Designing a nanobody against a Trichostrongylus C-type lectin

How does a binder grip a surface where greasy side chains sit among charges of both signs? Covering nonpolar atoms is generally favorable, but a charge stripped of water needs a partner. This is the problem posed by a helix and neighboring loops of a C-type lectin domain-containing protein from Trichostrongylus colubriformis.

The target, possibly one domain of the full protein: MLKTSLIFLAMVIISAPGSKGAGTYVAYRKRLTWDQARDFCMEHESHLPVIRSEEENNRVYEFAKKAFAHDNPHFFWIGLRRSGSSWKWVDDSVPTYTKWALNQPDNYRNNENCVHMFLKNADRHWNDHPCNFKSFFVCQNYA

The starting nanobody: DVQLQASGGGSVQAGGSLRLSCVASQNISSFPAMGWYRQVPGSQRERVALIAGQRTSYAGSVEGRFTISRDNAKNSIYLQMNNLKPEDSAVYYCRAMGGGSYWGQGTQVTVSS

Backbone model:
């Protein structure tokens, strides 16, 4: 067993059961900035999570909670980012469903342009956060 | 239901250029991602280039030489291949992703020394 295999084993690949090649998720136990995570997902023929309903929000949350149970992180990146004065998903669509945590988004210090989902305290709710922060993330296969 | 037709392959000397086209039977704006893949006999199909929204991604071996583009009005994506090398010889396939994964028939690219 190679010592460097621990770095590769920071990847956790878990697919949603019963999906027919669409909407499945893969969790990665590595910490990347939002832009790095977006690009990583794209290179793996996937994208950061796009969430259009309460049901999808719950599905991503429960997947990530299970996938990251041993690491126990506070949050993970989702595919929402500020674009000018509005929010855009990684597919350039404008969100119609939102799950912001209490008093969010607040654009703290005018430096929070990327969005993560809480796994602790405000479970499944969203927060804006600095894009250069390194965090765990989930990739979503194209539906 | 989705049909993709790839064309523009052919034979070219090393250093030459080719432009591949892929025309879809339905509106490509409905696909969140599209791309080009290639395969040599005996190997798995490999990703060459992807386009999703305004973002593109390339395999390291082709970056700087190949350019993927999309023209929604013509229901097409393209792969401009410059400074071709013999290692680029393969069957090239286009792919559309969204509501499933759809593949075009391949077009052969042969680059001679």
């Amino acid at each position: 067993m190679l010592k460097t295999s621990l770095i590769f084993l920071a990847m956790v690949i878990i697919s949603a059961p019963g999906s027919k090649g669409a909407g499945t998720y893969v969790a990665y136990r590595k910490r990347l900035t939002w832009d790095q995570a977006r690009d990583f997902c794209m290179e793996h023929e996937s994208h950061l999570p796009v969430i259009r309903s309460e049901e999808e929000n719950n599905r991503v949350y429960e997947f990530a909670k299970k996938a990251f149970a041993h690491d126990n992180p506070h949050f993970f990146w989702i595919g929402l980012r500020r674009s000018g004065s509005s929010w855009k998903w990684v597919d350039d669509s404008v969100p119609t469903y939102t799950k912001w945590a209490l008093n969010q988004p607040d654009n703290y210090r005018n430096n929070e342009n990327c969005v993560h989902m809480f796994l602790k305290n405000a479970d499944r709710h969203w927060n804006d956060h600095p894009c250069n922060f390194k965090s765990f993330f989930v990739c979503q296969n194209y539906a | 239901d989705v049909q993709l037709q790839a064309s523009g392959g052919g034979s070219v000397q090393a250093g030459g250029s080719l432009r591949l086209s892929c025309v879809a039977s339905q509106n490509i704006s409905s696909f969140p991602a599209m791309g080009w893949y290639r395969q040599v006999p005996g190997s798995q199909r490999e990703r060459v280039a992807l386009i999703a929204g305004q973002r593109t991604s390339y395999a390291g071996s082709v970056e700087g030489r190949f350019t993927i583009s999309r023209d929604n009005a013509k229901n097409s994506i393209y792969l401009q291949m410059n400074n071709l090398k013999p290692e680029d010889s393969a069957v090239y396939y286009c792919r559309a992703m969204g509501g499933g994964s759809y593949w075009g028939q391949g077009t052969q690219v042969t680059v001679s020394s």

Numbering runs sequentially along each chain, without an antibody scheme. All structures and outcomes here come from computer predictions of the interface, not from measurement.

Initially, the binder's CDR2 loop lies against target Met42 and Arg38. Binder Pro32 and Ala33 in CDR1 and Met97 in CDR3 meet target Tyr142, while binder Tyr37 and Arg95 engage target Glu45. Substitutions are always in the binder, and each design is built from and compared with the current lead, at first this starting sequence.

Changing Pro32 to Ser and Ser57 to Phe makes predicted affinity fall sharply. The old residues rest on target Tyr142 and Met42, respectively. The new design has no reliable placement, so contacts cannot explain the loss.

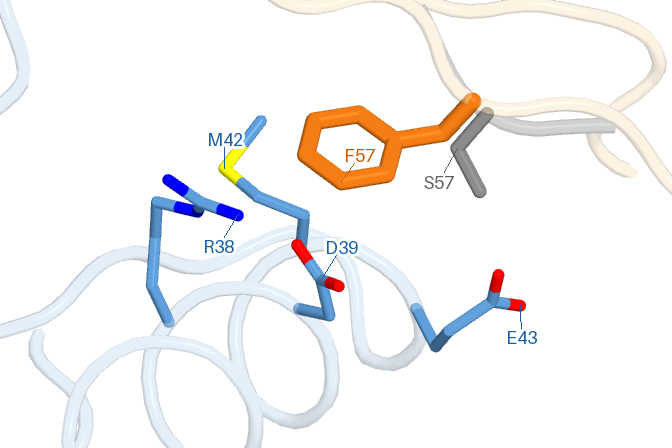
Ser57 to Phe near target Met42 and Glu43, with the old side chain gray, the new one orange and target residues blue. The close-ups each come from a single predicted structure, whose polar contacts are dashed; the text goes by what most predictions agree on, which may be fewer bonds.

Ser57 to Arg with Met97 to Phe is predicted to be very harmful. Both enlarge residues that already touch the target, at Met42 and Tyr142, but the binding geometry becomes too uncertain to blame either.

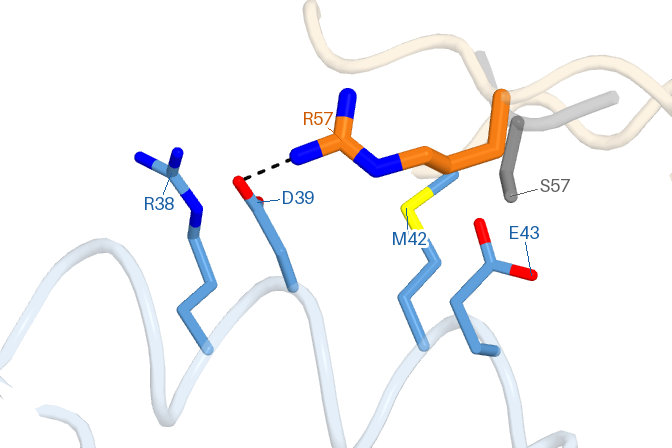
Ser57 to Arg beside target Arg38, Asp39, Met42 and Glu43.

With Arg55 to Tyr and Ser101 to Asn, predicted affinity rises. Binder Arg55 puts a positive charge near target Arg38. Tyrosine removes that charge, keeps contact with Arg38 and Met42, and reaches target Trp34 and Val90. Position 101 in CDR3 has no stable contact either way, so tyrosine is the likelier cause, though it is not tested alone. This design becomes the current lead.

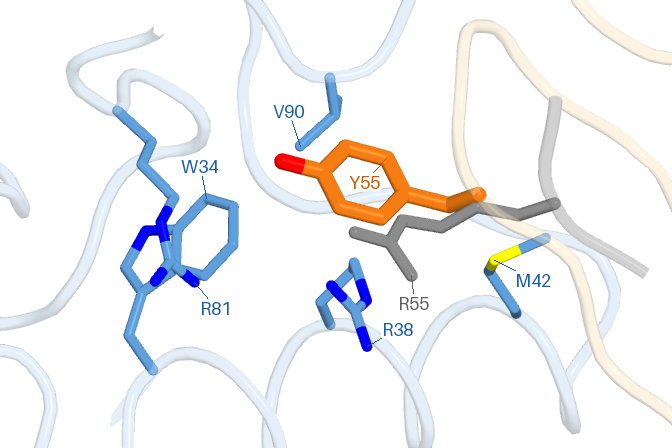
Arg55 to Tyr among target Trp34, Arg38, Met42 and Val90.

Predicted affinity drops steeply for Thr56 to Ala with Ser57 to Lys. Position 56 only grazes target Met42 before and after, while the lysine adds contact with target Glu43. Binder framework residue Arg47 also engages Glu43, but binder Tyr37 and Leu50 stop packing against target Glu45, possibly a poor trade.

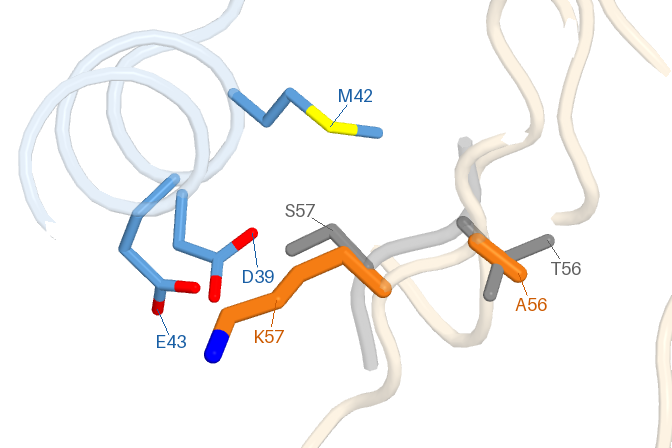
Ser57 to Lys and Thr56 to Ala near target Met42 and Glu43.

Pro32 to Ile together with Ala52 to Gln is predicted to be helpful. Isoleucine keeps proline's contact with target Tyr142 and extends to His47 and Asp91. Where alanine only brushes the target, glutamine presses against Met42 and Val90 and hydrogen-bonds to Tyr142. Binder Arg47 gains a salt bridge to target Glu45, although binder Tyr55 loses target Val90. Both substitutions plausibly fill spare space, and both pass into the current lead.

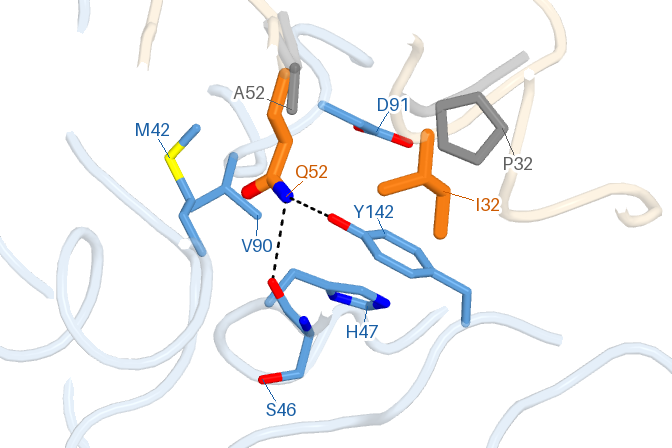
Ala52 to Gln and Pro32 to Ile around target Met42, His47, Val90, Asp91 and Tyr142.

Gly53 to Gln with Tyr55 to Arg brings a large fall in predicted affinity. Glutamine settles on target Asp91 and Asp92, which glycine hardly reaches. Arginine forms a salt bridge with target Asp39, but gives up Trp34 and again sits near Arg38. The new salt bridge apparently cannot offset the pair's costs.

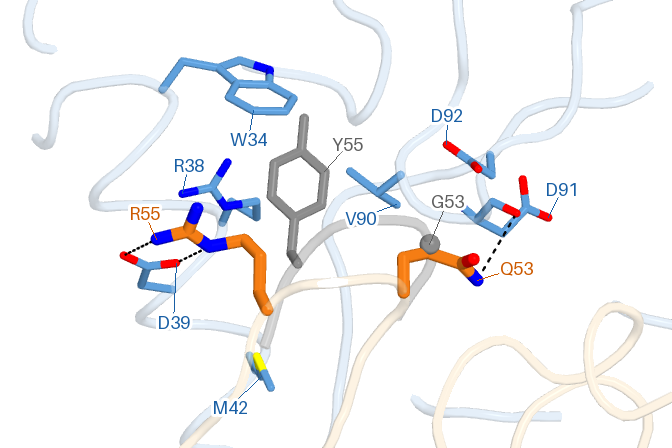
Tyr55 to Arg and Gly53 to Gln near target Trp34, Arg38, Asp39, Asp91 and Asp92.

Ser57 to Lys alone is predicted to be harmless, leaving affinity about level. Lysine retains target Met42 and forms a salt bridge with Glu43, but binder Arg47 loses its hold on that glutamate, so the changes may cancel. This casts suspicion on Thr56 to Ala in the earlier pair, although the background differs. The current lead keeps Ser57.

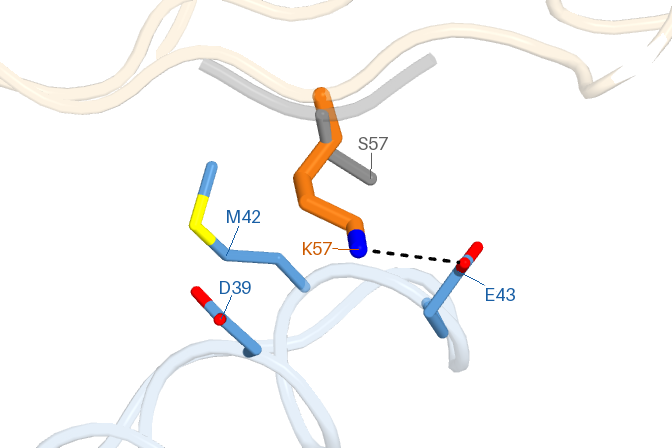
Ser57 to Lys beside target Asp39, Met42 and Glu43.

Combining Leu50 to Phe and Tyr55 to Leu is predicted to do considerable harm. Phenylalanine adds target Tyr142 to the existing Met42 contact, but leucine at 55 misses target Trp34. Binder Arg47 and Ser57 also lose contacts with the helix. Nonpolar character alone seems insufficient here without the right shape.

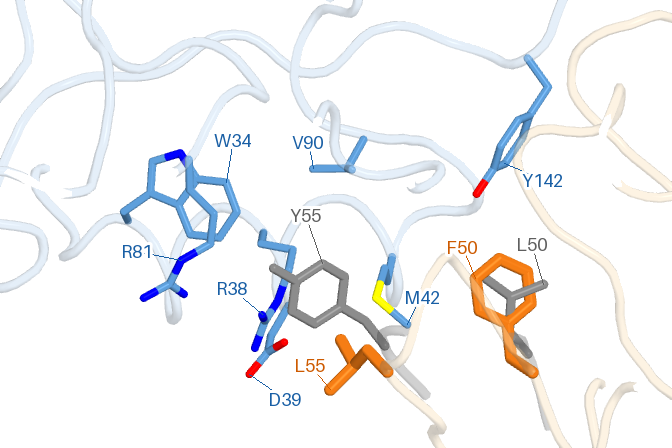
Tyr55 to Leu and Leu50 to Phe near target Trp34, Arg38, Met42 and Tyr142.

When Met97 changes to Gly, predicted affinity falls a long way. Methionine lies against target Tyr142, which glycine scarcely touches. Binder Ile32 also loses that ring, and binder Gln52 its hydrogen bond to it, suggesting that Met97 supports a whole cluster of contacts.

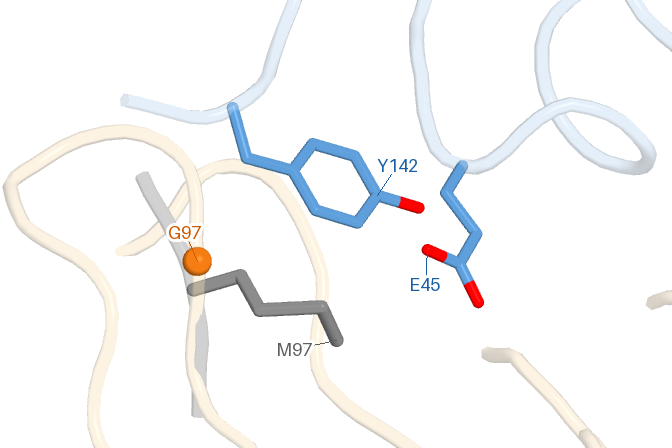
Met97 to Gly near target Glu45 and Tyr142.

Gly53 to Arg plus Ser57 to Gln is predicted to be strongly harmful. Arginine gains a salt bridge to target Asp92 and a hydrogen bond to Ser83, but approaches positively charged Lys88. Glutamine keeps target Met42 and hydrogen-bonds to the backbone of Asp39 and Glu43. Added contacts do not explain a loss; charge repulsion or the removal of a flexible glycine might.

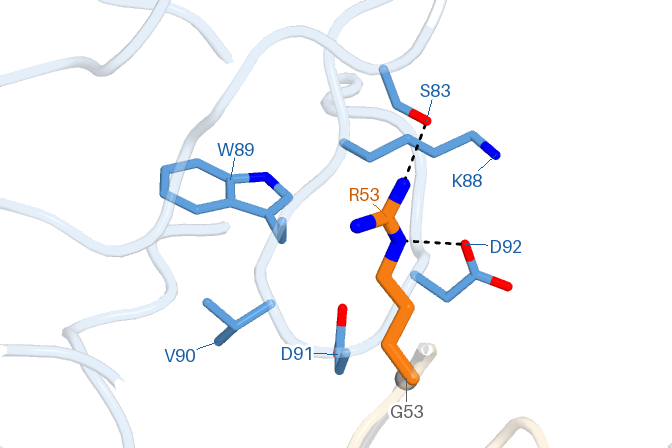
Gly53 to Arg among target Ser83, Lys88, Val90, Asp91 and Asp92.

Gln52 to Trp sends predicted affinity far down. Glutamine fits among target Met42, Val90 and Tyr142, whereas the tryptophan design cannot be placed with confidence. The rigid ring may be too large for this space.

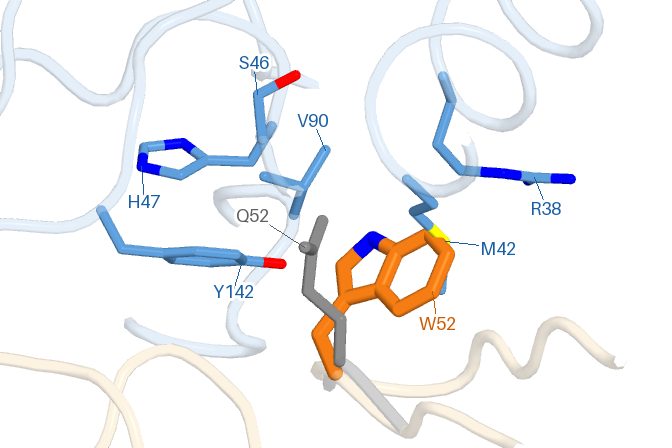
Gln52 to Trp, laid onto the earlier design's pose, near target Met42, His47, Val90 and Tyr142.

For Gly53 to Gln with Gly100 to Glu, predicted affinity falls heavily. These glycines only skim the target, near Asp91 and Ala143 respectively. No dependable pose emerges, leaving the cause unresolved.

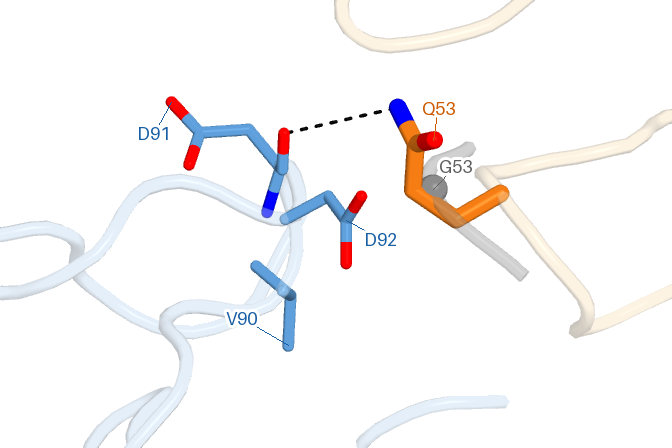
Gly53 to Gln beside target Val90, Asp91 and Asp92.

Ile32 to Trp raises predicted affinity. Tryptophan keeps target His47, Asp91 and Tyr142, adds Lys20, Val50, Arg52 and Ala143, and hydrogen-bonds to the backbone of Gly21 and Ala143. Binder Gln26 and Ser30 also gain hydrogen bonds to the target loop around Gly18, while binder Gln52 loses target Val90. This broad pocket appears to suit a large ring with some polar character. Trp32 joins the current lead.

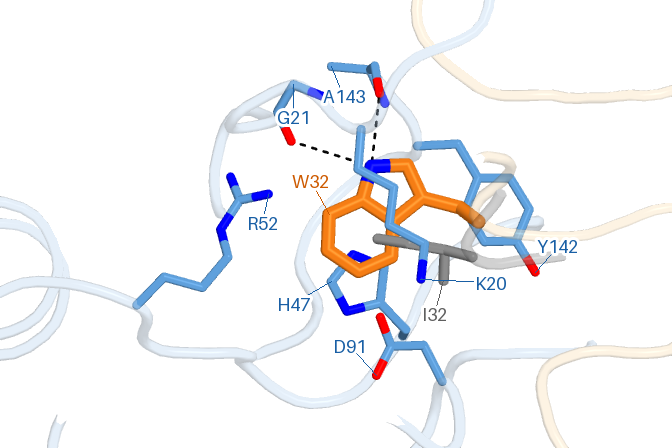
Ile32 to Trp among target Lys20, Gly21, His47, Arg52, Asp91, Tyr142 and Ala143.

Pairing Gly53 to Pro with Gly99 to Glu is predicted to be severely harmful. Binder Gly99 makes backbone hydrogen bonds with target Ser19 and Ala143, and Gly53 lightly touches the loop around target Asp91. The new pose is unreliable, but either substitution could restrict a backbone shape that glycine allows.

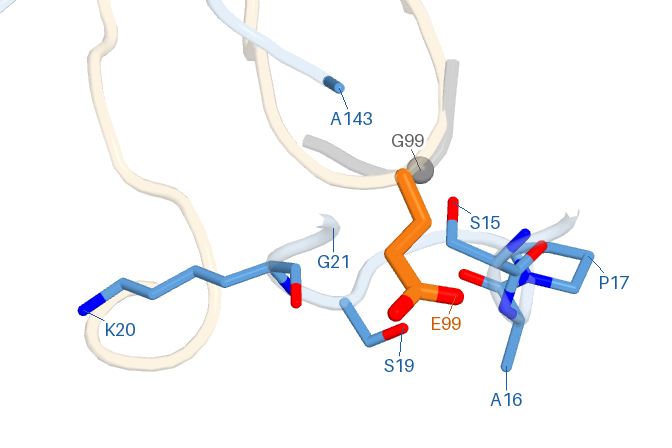
Gly99 to Glu, laid onto the earlier design's pose, near target Ser19, Lys20 and Ala143.

Predicted affinity falls with Tyr55 to Phe and Gly98 to Ser. Phenylalanine keeps tyrosine's packing partners. Serine still hydrogen-bonds to the target loop but in a changed pattern, and binder Ser30, Phe31 and Trp32 lose contacts there. A disturbed loop fit is plausible, although the missing tyrosine hydroxyl could also matter.

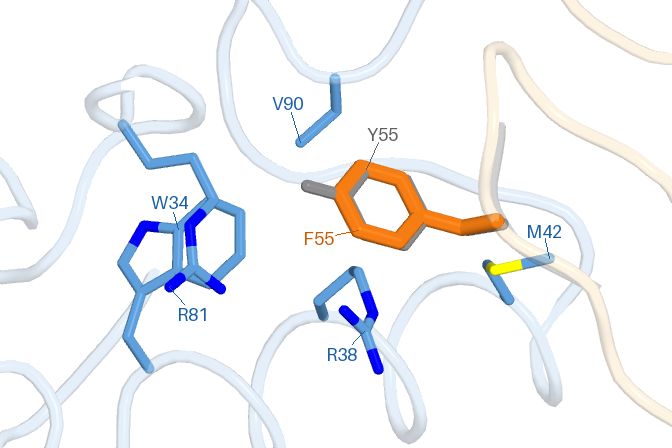
Tyr55 to Phe among target Trp34, Arg38, Met42 and Val90.

The best design carries Trp32, Gln52, Tyr55 and Asn101. Its modelled interface is confident, and its predicted affinity is far above the start's.

Its sequence: DVQLQASGGGSVQAGGSLRLSCVASQNISSFWAMGWYRQVPGSQRERVALIQGQYTSYAGSVEGRFTISRDNAKNSIYLQMNNLKPEDSAVYYCRAMGGGNYWGQGTQVTVSS

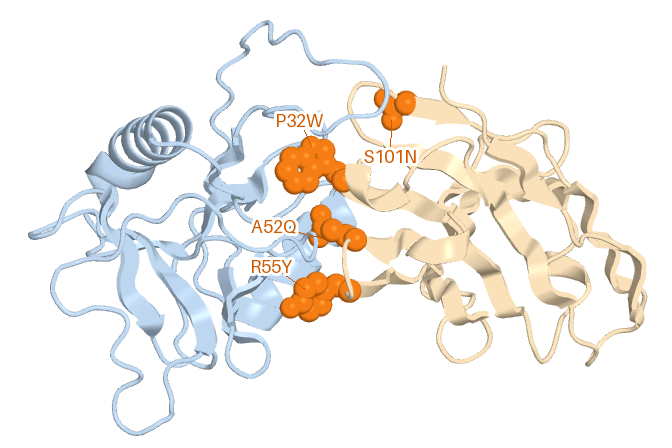
The final complex, with the target pale blue, the binder pale orange and side chains that differ from the start as orange spheres.

The predictions favor tryptophan at binder position 32, filling the pocket by target His47 and Tyr142, with Met97 supporting Tyr142. Along the helix they favor an uncharged aromatic at 55 spanning target Trp34, Arg38, Met42 and Val90, and moderately sized Leu50 and Gln52 against Met42. The best design also retains binder Tyr37, Arg47 and Arg95 as polar partners for target Glu45, and Gly98 and Gly99 for backbone pairing with the loop around target Ser19.

They argue against tryptophan at 52 and glycine at 97. More tentatively, because the evidence comes from paired substitutions, they discourage positive charge at 55 and replacing the glycines at 53 and 98 to 100. Extra salt bridges along the edge of this site bring no predicted gain by themselves.